A leucine on a helix of the target, a core-binding (CB) domain-containing protein from Streptomyces, lies at the centre of a nonpolar patch bordered by charged side chains. A 91-residue minibinder is modelled against this patch. All structures and outcomes here reflect how a prediction model sees the interface, and none is a laboratory measurement.

Target sequence: MPYDRWHKSRPKDGESTCKEHGKVPTRDHGTGKRWQARWRNREDVQQTELFRTEVEARRHETKMRSGVDDGSYINPRAGEVRVSELALTWLKGHEHKNPRTYRRHKERILLHVVTTAVGKMRVKDVNASSLLDWLHDRRRLLESSTLRLVFDNLRAVFDLAVDDSLIPKNPCLAKSVQDAKPKR

Starting binder sequence: SKYNSKEFKKLKKEYDELIEKFKKKVKKSKLTKNQKEEIEDILKKMDDDDFEGQENVFKFLLKVYKDDKDLAEVLKKIIEVLEKIIKKVKQ

A model of the two together, with the target as the first chain:
């Protein structure tokens, strides 16, 4: 798991938390890149690299560890994660953005992903047919421009799944799904 | 605190009562089991501290269920009370 440079890993009881994150800050809070990826190379020497988001750092740790072992590693927990869980993780990665933008993402994910049939599926079980059913269902409720924004968010959630090695390919990129996605 | 005012507390109580009334009407409605479950999950997961976000949720539900007179009536009342709450909080 990546190291959070902005907050203490082992805070003492009663220490004040920061308002932005609800955690006990370090002196580095708000400076530079928050997340430190950590892994060991083939010589068993610890390596590090800094990233803005936890997701980027975790992806890099997974990539570097996989490149050490066999180069085609799929996380053993692949696909056990539900789409709703991954969508909420993706949303958390947008916390640092403009609050209005974050609120829009949160609302769209809640209404059209987390609480819907696709949100309850395991990530590994989602295929083109599932996404076409989801598009068909949502198209009855949403104008084309809004549905496209929701689709783009869902695609980004599955990009995260690929980045985390939960699945080998993003199912949103299937030709049938791309042909069916709403126009802007 | 504006959250402690007598006026806010009255509006919040009215809002909570309308939410419970809406839940009951959804349960007794002709909506499919999946539609009822989606609505209930939405209500459970909305951000309790974001009244503007809650208003957006109820406006969406009203748009979807506008043809169900019983649900639409309660949803309109919910939105009206939320607008008063949002004004009070912004003062």
């Amino acid at each position: 798991m990546p190291y959070d440079r902005w907050h203490k890993s082992r805070p003492k009881d009663g220490e004040s938390t920061c308002k932005e994150h609800g955690k006990v800050p370090t002196r580095d809070h708000g400076t530079g890149k928050r997340w430190q990826a950590r892994w060991r190379n083939r010589e068993d020497v610890q390596q590090t690299e800094l990233f803005r988001t936890e997701v980027e750092a975790r992806r890099h740790e997974t990539k570097m560890r996989s490149g050490v072992d066999d180069g085609s590693y799929i996380n053993p927990r692949a696909g056990e994660v539900r789409v709703s869980e991954l969508a909420l993780t993706w949303l958390k990665g947008h916390e640092h953005k403009n609050p209005r933008t974050y609120r829009r993402h949160k609302e769209r994910i809640l209404l059209h992903v987390v609480t819907t049939a696709v949100g309850k599926m395991r990530v590994k079980d989602v295929n083109a047919s599932s996404l076409l059913d989801w598009l068909h269902d949502r198209r009855r409720l949403l104008e084309s421009s809004t549905l496209r924004l929701v689709f783009d968010n869902l695609r980004a959630v599955f990009d995260l799944a690929v980045d985390d090695s939960l699945i080998p390919k993003n199912p949103c990129l299937a030709k049938s799904v791309q042909d069916a996605k709403p126009k802007r | 605190s504006k959250y402690n005012s007598k006026e806010f507390k009255k509006l919040k109580k009215e809002y909570d009562e309308l939410i419970e009334k809406f839940k009951k009407k959804v349960k007794k409605s002709k909506l499919t089991k999946n539609q009822k479950e989606e609505i209930e999950d939405i209500l459970k997961k909305m951000d309790d501290d974001d009244f503007e976000g809650q208003e957006n949720v109820f406006k969406f539900l009203l748009k979807v269920y506008k043809d169900d007179k019983d649900l639409a009536e309660v949803l309109k009342k919910i939105i009206e009370v939320l607008e008063k709450i949002i004004k009070k909080v912004k003062q």

That leucine is Leu111, and the starting binder covers it with Ile42 from helix 2 and Val57 and Phe60 from helix 3. To one side, the binder's Asp47, Asp50 and Glu52 form salt bridges with the target's Arg103 and Lys106. To the other, binder Glu38 pairs with target Arg138. Each variant is built on and compared with the reference, the best design up to that point.

## Variant 1

With D41N/I42Q/M46V/D47E, predicted binding is far weaker. In the reference, the binder's Asp41 and Ile42 rest on target Thr115, and Ile42 also meets Leu111. In the following loop, Met46 grazes target Leu110 and Asp47 pairs with Lys106. The variant cannot be placed reliably, so its contacts are unknown. A polar glutamine on the nonpolar patch is a plausible cost, but the changes cannot be separated.

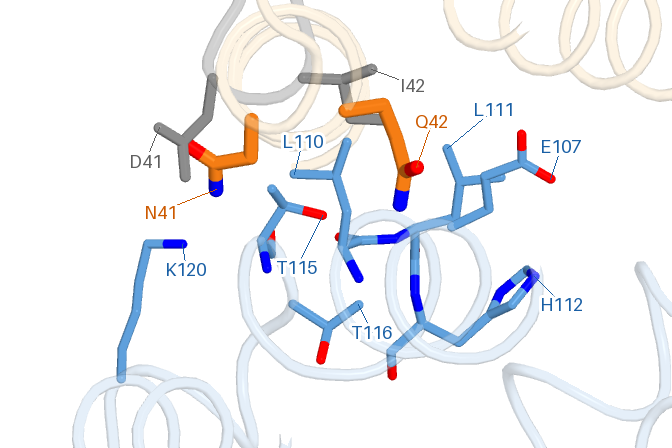
I42Q and D41N, overlaid on the reference pose near Leu111 and Thr115, with old side chains in gray, new ones in orange and target residues in blue. In every panel, a dashed line is a polar contact in that particular model; the description keeps to bonds found in a majority of the models.

## Variant 2

K45Q/E52F/N56E/F60L sends computed binding sharply down. The replaced binder residues span the site: Lys45 lies against target Val114, Glu52 pairs with Arg103, Asn56 hydrogen-bonds to Glu107, and Phe60 covers Leu111 and His112. No dependable pose emerges. Charge repulsion between the new Glu56 and target Glu107 may contribute, as may the loss of the aromatic ring at position 60.

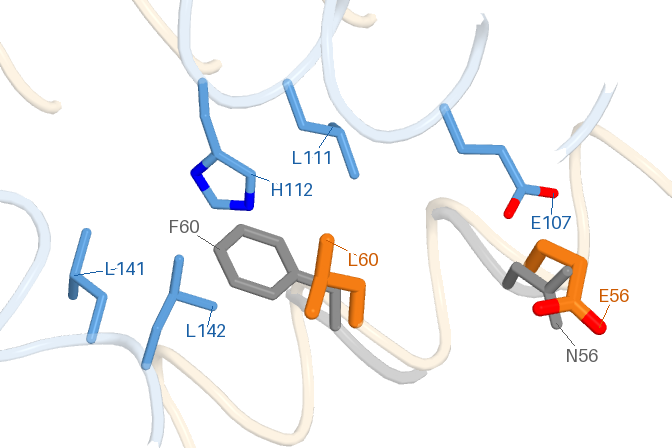
F60L and N56E, with target Glu107, Leu111 and His112.

## Variant 3

The single change I42M is predicted to bind much worse. The binder's Ile42 sits against target Leu111 and Thr115, whereas with methionine the model settles on no trustworthy arrangement. Both residues are nonpolar, which suggests that shape matters here and that a long, flexible chain substitutes poorly for a compact, branched one.

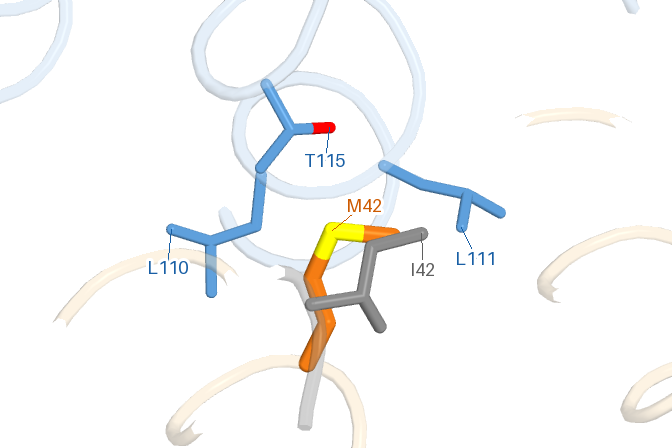
I42M, with target Leu110, Leu111 and Thr115.

## Variant 4

L61H, in helix 3, is predicted to bind far more tightly. The binder's Leu61 has no consistent contact with the target, and His61 only brushes Leu111. Binder Ile42 additionally reaches target Leu110. These small differences do not account for so large a gain, although histidine may alter how the binder's helices sit together. This variant becomes the reference.

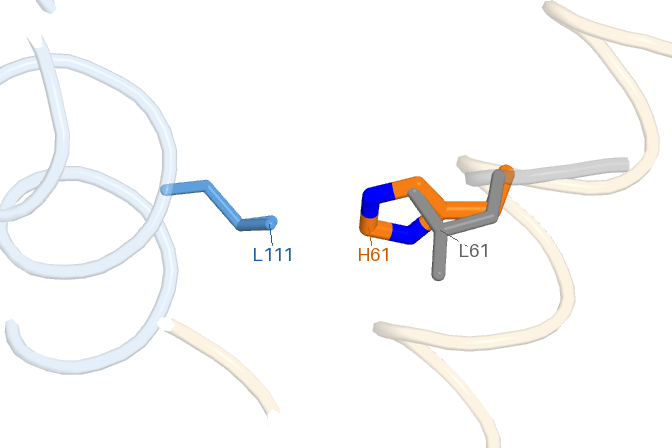
L61H, with target Leu111.

## Variant 5

Computed binding drops steeply with I42L/D50K/E52D/K63M. In the reference, binder Ile42 touches target Leu110, Leu111 and Thr115. Binder Asp50 pairs with Arg103 and Lys106, Glu52 with Arg103, and Lys63 with Glu143. The variant's position on the target is too uncertain to read. D50K puts a positive charge where two basic target residues converge, and K63M removes a pairing charge, but neither is tested alone.

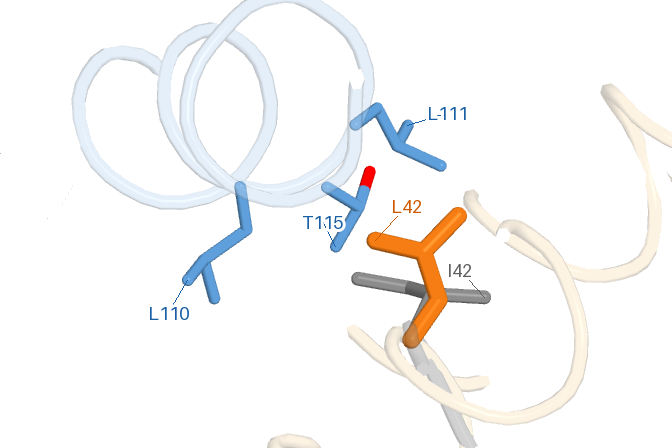
I42L, overlaid on the reference pose beside target Leu110, Leu111 and Thr115.

## Variant 6

E52R leaves predicted binding essentially unchanged. The binder's Glu52, in helix 3, forms a salt bridge with target Arg103, while Arg52 simply lies against that residue. Since even a charge reversal is tolerated, this bridge probably contributes little, or the new contact offsets its loss. The reference keeps Glu52.

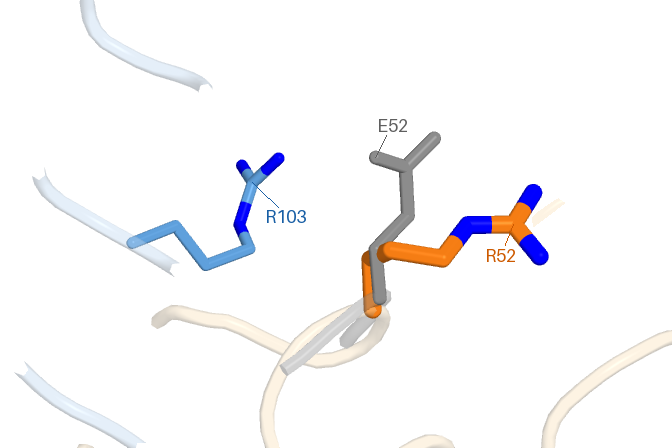
E52R, with target Arg103.

## Variant 7

D47T is predicted to bind more weakly. The binder's loop residue Asp47 pairs with target Lys106, which the neutral threonine hardly reaches. Binder Asp50 also loses its bridge to Lys106, and Ile42 loses touch with Leu111. Leaving the lysine without either acidic partner is a likely reason for the decline.

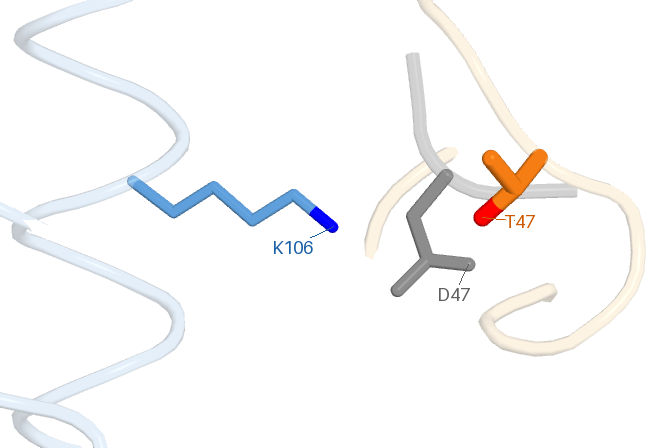
D47T, with target Lys106.

## Variant 8

With G53L, computed binding goes up. The binder's Gly53, in helix 3, makes only glancing contact with target Arg103 and Glu107, whereas Leu53 nestles against Lys106 and Glu107. Those charged side chains have nonpolar stems that a leucine can cover, and leucine also suits a helix better than glycine. These benefits apparently outweigh the loss of binder Ile42's contact with Leu111 and Asp50's bridge to Lys106. G53L joins L61H in the reference.

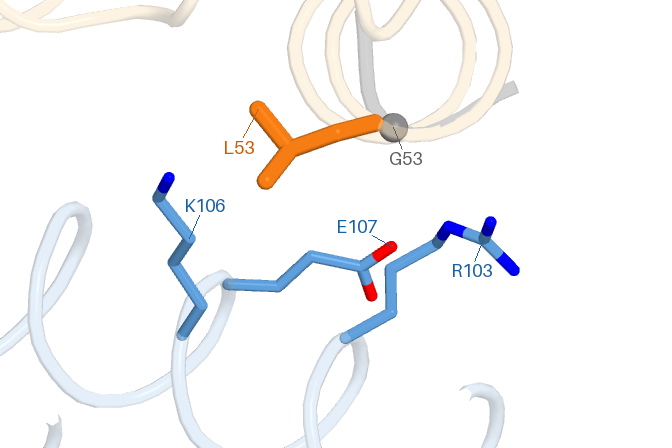
G53L, with target Arg103, Lys106 and Glu107.

## Variant 9

Predicted binding is much weaker for E38S/D50Q/L53Q/N56G. On the binder, Ser38 hydrogen-bonds to target Thr115 but gives up the bridge to Arg138, and Gln50 reduces the bridge with Arg103 to a neutral hydrogen bond. Gln53 meets Glu107 but not Lys106, while Gly56 cannot keep the hydrogen bond to Glu107.

Binder Ile42 and Lys45 gain contacts on the nonpolar patch, but Phe60 and Val64 pull away from target Leu142 and Leu141, respectively. Lost charge pairs and a looser helix 3 could both contribute, and no single change can be blamed.

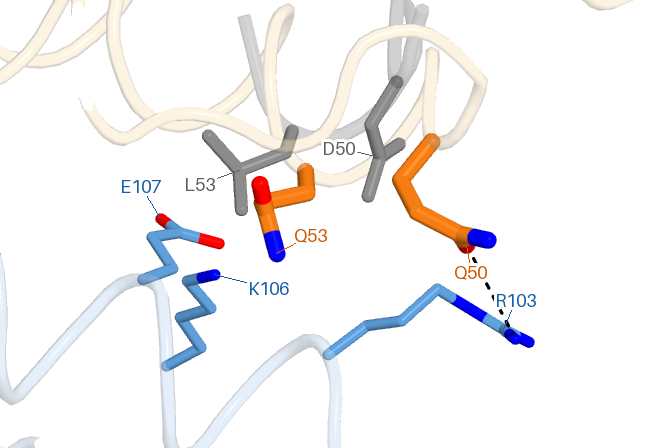
L53Q and D50Q, with target Arg103, Lys106 and Glu107.

## Variant 10

E38Y/D41R/E52L/H61Y lowers computed binding greatly. The binder's Tyr38 lies on target Thr115 and Thr116 and hydrogen-bonds to the Ala117 backbone. Arg41 hydrogen-bonds to the backbone of Val114 and Thr115, and Tyr61 sits more fully on Leu111 than histidine does. Leu52 still touches Arg103.

Against these gains, the bridges to target Arg138 and Arg103 disappear, and Arg41 brings positive charge up to Lys120. Poorer charge matching may be responsible, as may the removal of His61. New contacts alone evidently do not ensure a better prediction.

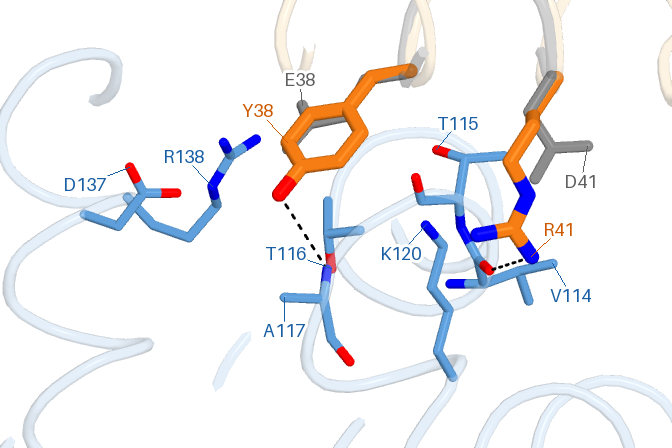
E38Y and D41R, with target Thr115, Ala117, Lys120 and Arg138.

## Variant 11

E55L is predicted to bind about as well as the reference. Although binder position 55 belongs to helix 3, neither glutamate nor leucine makes lasting contact with the target, so the added nonpolar surface has no partner there. The change is not kept.

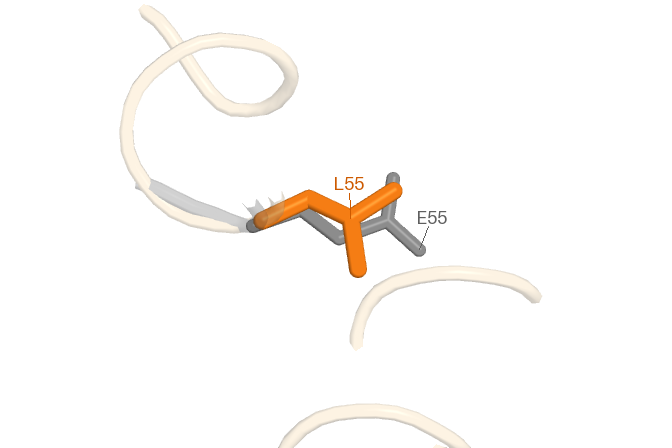
E55L, with no target residue close enough to draw.

## Variant 12

F60L on its own is predicted to bind far worse. The binder's Phe60 spans target Leu111, His112, Leu141 and Leu142, while leucine retains only Leu111. Binder Asp50 regains its bridge to Lys106, and Glu52 lies less closely on Arg103. The broad ring appears to link two parts of the target surface that the smaller side chain cannot reach together. This change may also explain part of the loss in variant 2.

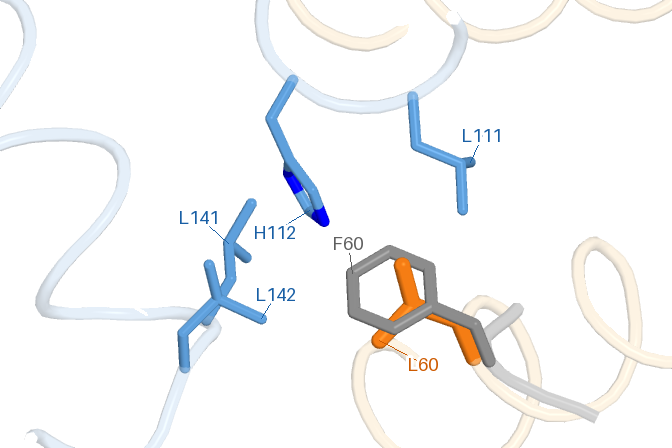
F60L, with target Leu111, His112, Leu141 and Leu142.

## Variant 13

Computed binding holds steady with V89L. This position lies in the binder's helix 4, away from the interface, and neither side chain engages the target. The reference retains Val89.

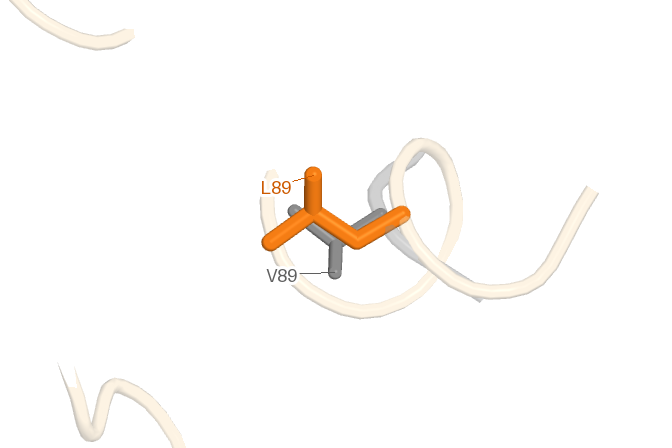
V89L, with no target residue within drawing range.

## Variant 14

For D41T/I42L/K45Y/V57I, predicted binding is about the same. The binder's Thr41, Leu42 and Ile57 preserve their predecessors' contacts with target Thr115, Leu110 and Leu111. Tyr45 reaches beyond Val114, the partner of Lys45, to Leu88 and Leu110. In the binder's loop, Asp48 takes over the Lys106 bridge from Asp47.

The wider coverage brings no net gain, so it is either unimportant or offset by another change. Leucine is tolerated at position 42 in this setting, suggesting that it is not the sole cause of the loss in variant 5. The reference stays as it is.

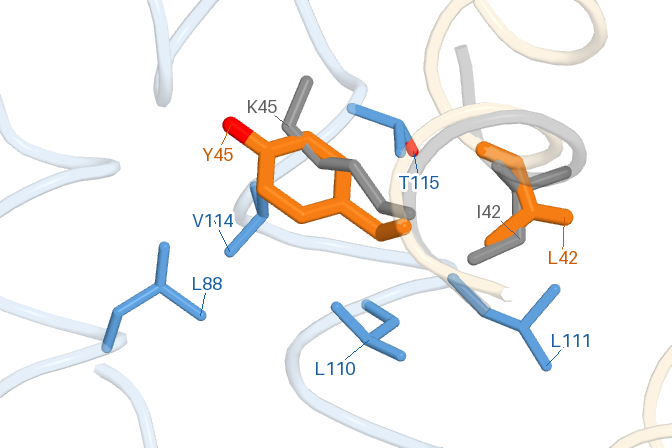
I42L and K45Y, with target Leu88, Leu110, Leu111, Val114 and Thr115.

## Variant 15

With V64Y, computed binding goes down. The binder's Val64, in helix 3, rests on target Leu141, and tyrosine keeps that contact while adding a hydrogen bond to the Leu141 backbone. The contacts do not explain the decline, though the bulky ring may be awkward to accommodate at this edge.

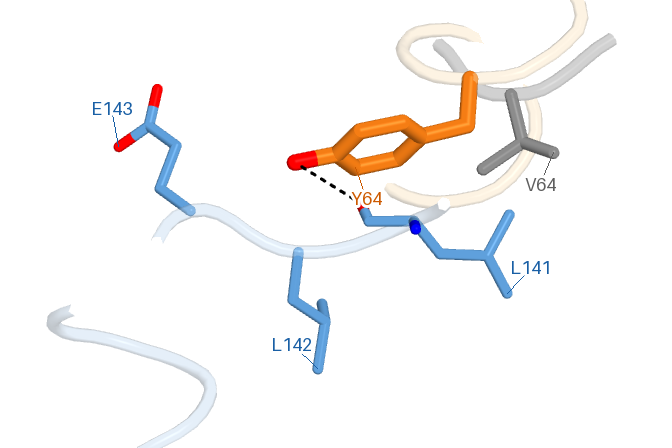
V64Y, with target Leu141, Leu142 and Glu143.

## Variant 16

N34Q/K45Y/D49N/V57I is predicted to bind better. In the binder's helix 2, Gln34 hydrogen-bonds to target Asp137, which the shorter asparagine does not steadily reach, and Tyr45 spreads from Val114 onto Leu88, Leu110 and Thr115. Ile57 stays on Leu111, and loop position 49 remains off the target. Binder Asp41 gains a bridge to Lys120, Ile42 returns to Leu111, and Asp48 replaces Asp47 at Lys106, while Asn56 leaves Glu107.

Variant 14 shares K45Y/V57I without a predicted gain, so the difference may lie in N34Q, D49N or the retention of Asp41 and Ile42. All four changes enter the reference.

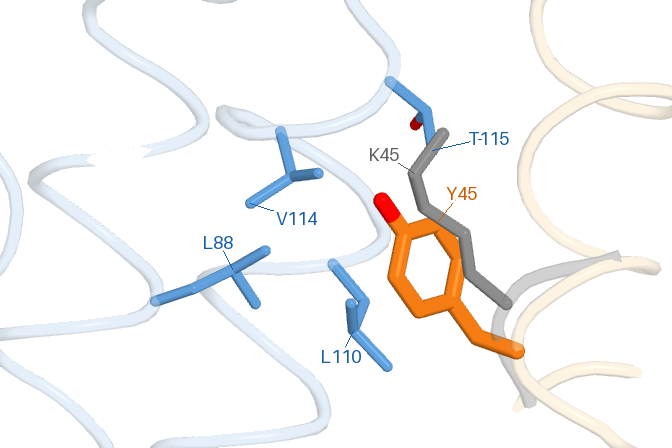
K45Y, with target Leu88, Leu110, Val114 and Thr115.

## Variant 17

E37D makes no appreciable difference to predicted binding. It shortens an acidic side chain in the binder's helix 2, and neither form holds a contact with the target, despite the nearby Lys120. The change is not carried forward.

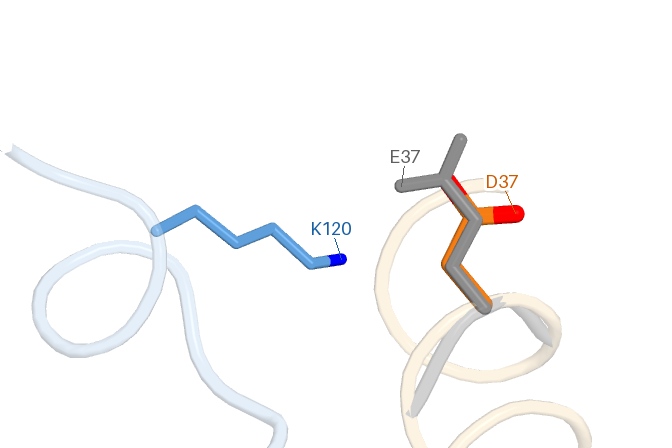
E37D, with target Lys120.

## The resulting design

The best design overall is variant 16, which carries N34Q/K45Y/D49N/G53L/V57I/L61H. It is predicted to bind far more tightly than the starting binder, with a confidently modelled interface.

Final binder sequence: SKYNSKEFKKLKKEYDELIEKFKKKVKKSKLTKQQKEEIEDILKYMDDNDFELQENIFKFHLKVYKDDKDLAEVLKKIIEVLEKIIKKVKQ

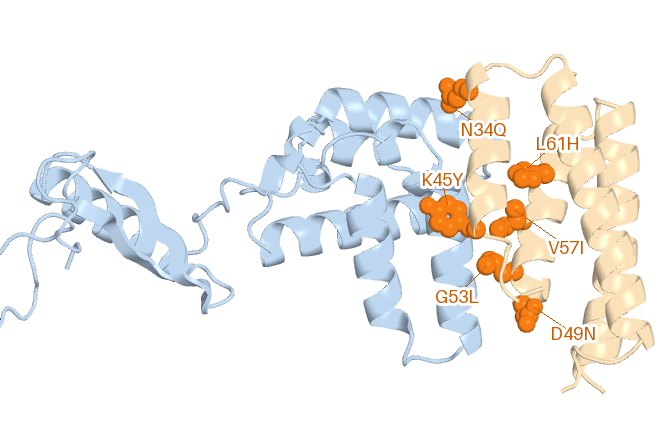
The whole final complex, with the target in pale blue, the binder in pale orange and side chains that differ from the start as orange spheres.

## What the predictions favor

The predictions favor a closely fitted nonpolar core over the target's Leu110, Leu111 and Thr115. On the binder, this means a branched residue at position 42, preferably isoleucine, valine or isoleucine at 57, and phenylalanine at 60 to reach His112 and Leu142. Leucine at binder position 53 covers the stems of target Lys106 and Glu107, and the small Val64 suits Leu141. His61 brings a large computed gain that its contacts do not explain. Tyr45 and Gln34 extend the interface to target Leu88 and Asp137, although their individual value is untested.

Around the core, the predictions favor acidic binder residues facing the target's basic rim: Asp47 or Asp48 at Lys106, Asp50 at Arg103, Glu38 at Arg138 and Asp41 at Lys120. Only position 47 among these is tested alone, and the neighbouring position 52 tolerates a charge reversal.

The changes to avoid, on the evidence of single-change predictions, are methionine at binder position 42, leucine at 60, tyrosine at 64 and threonine in place of Asp47. The changes tried at positions 37, 55 and 89, which lack target contacts, leave computed binding about where it is.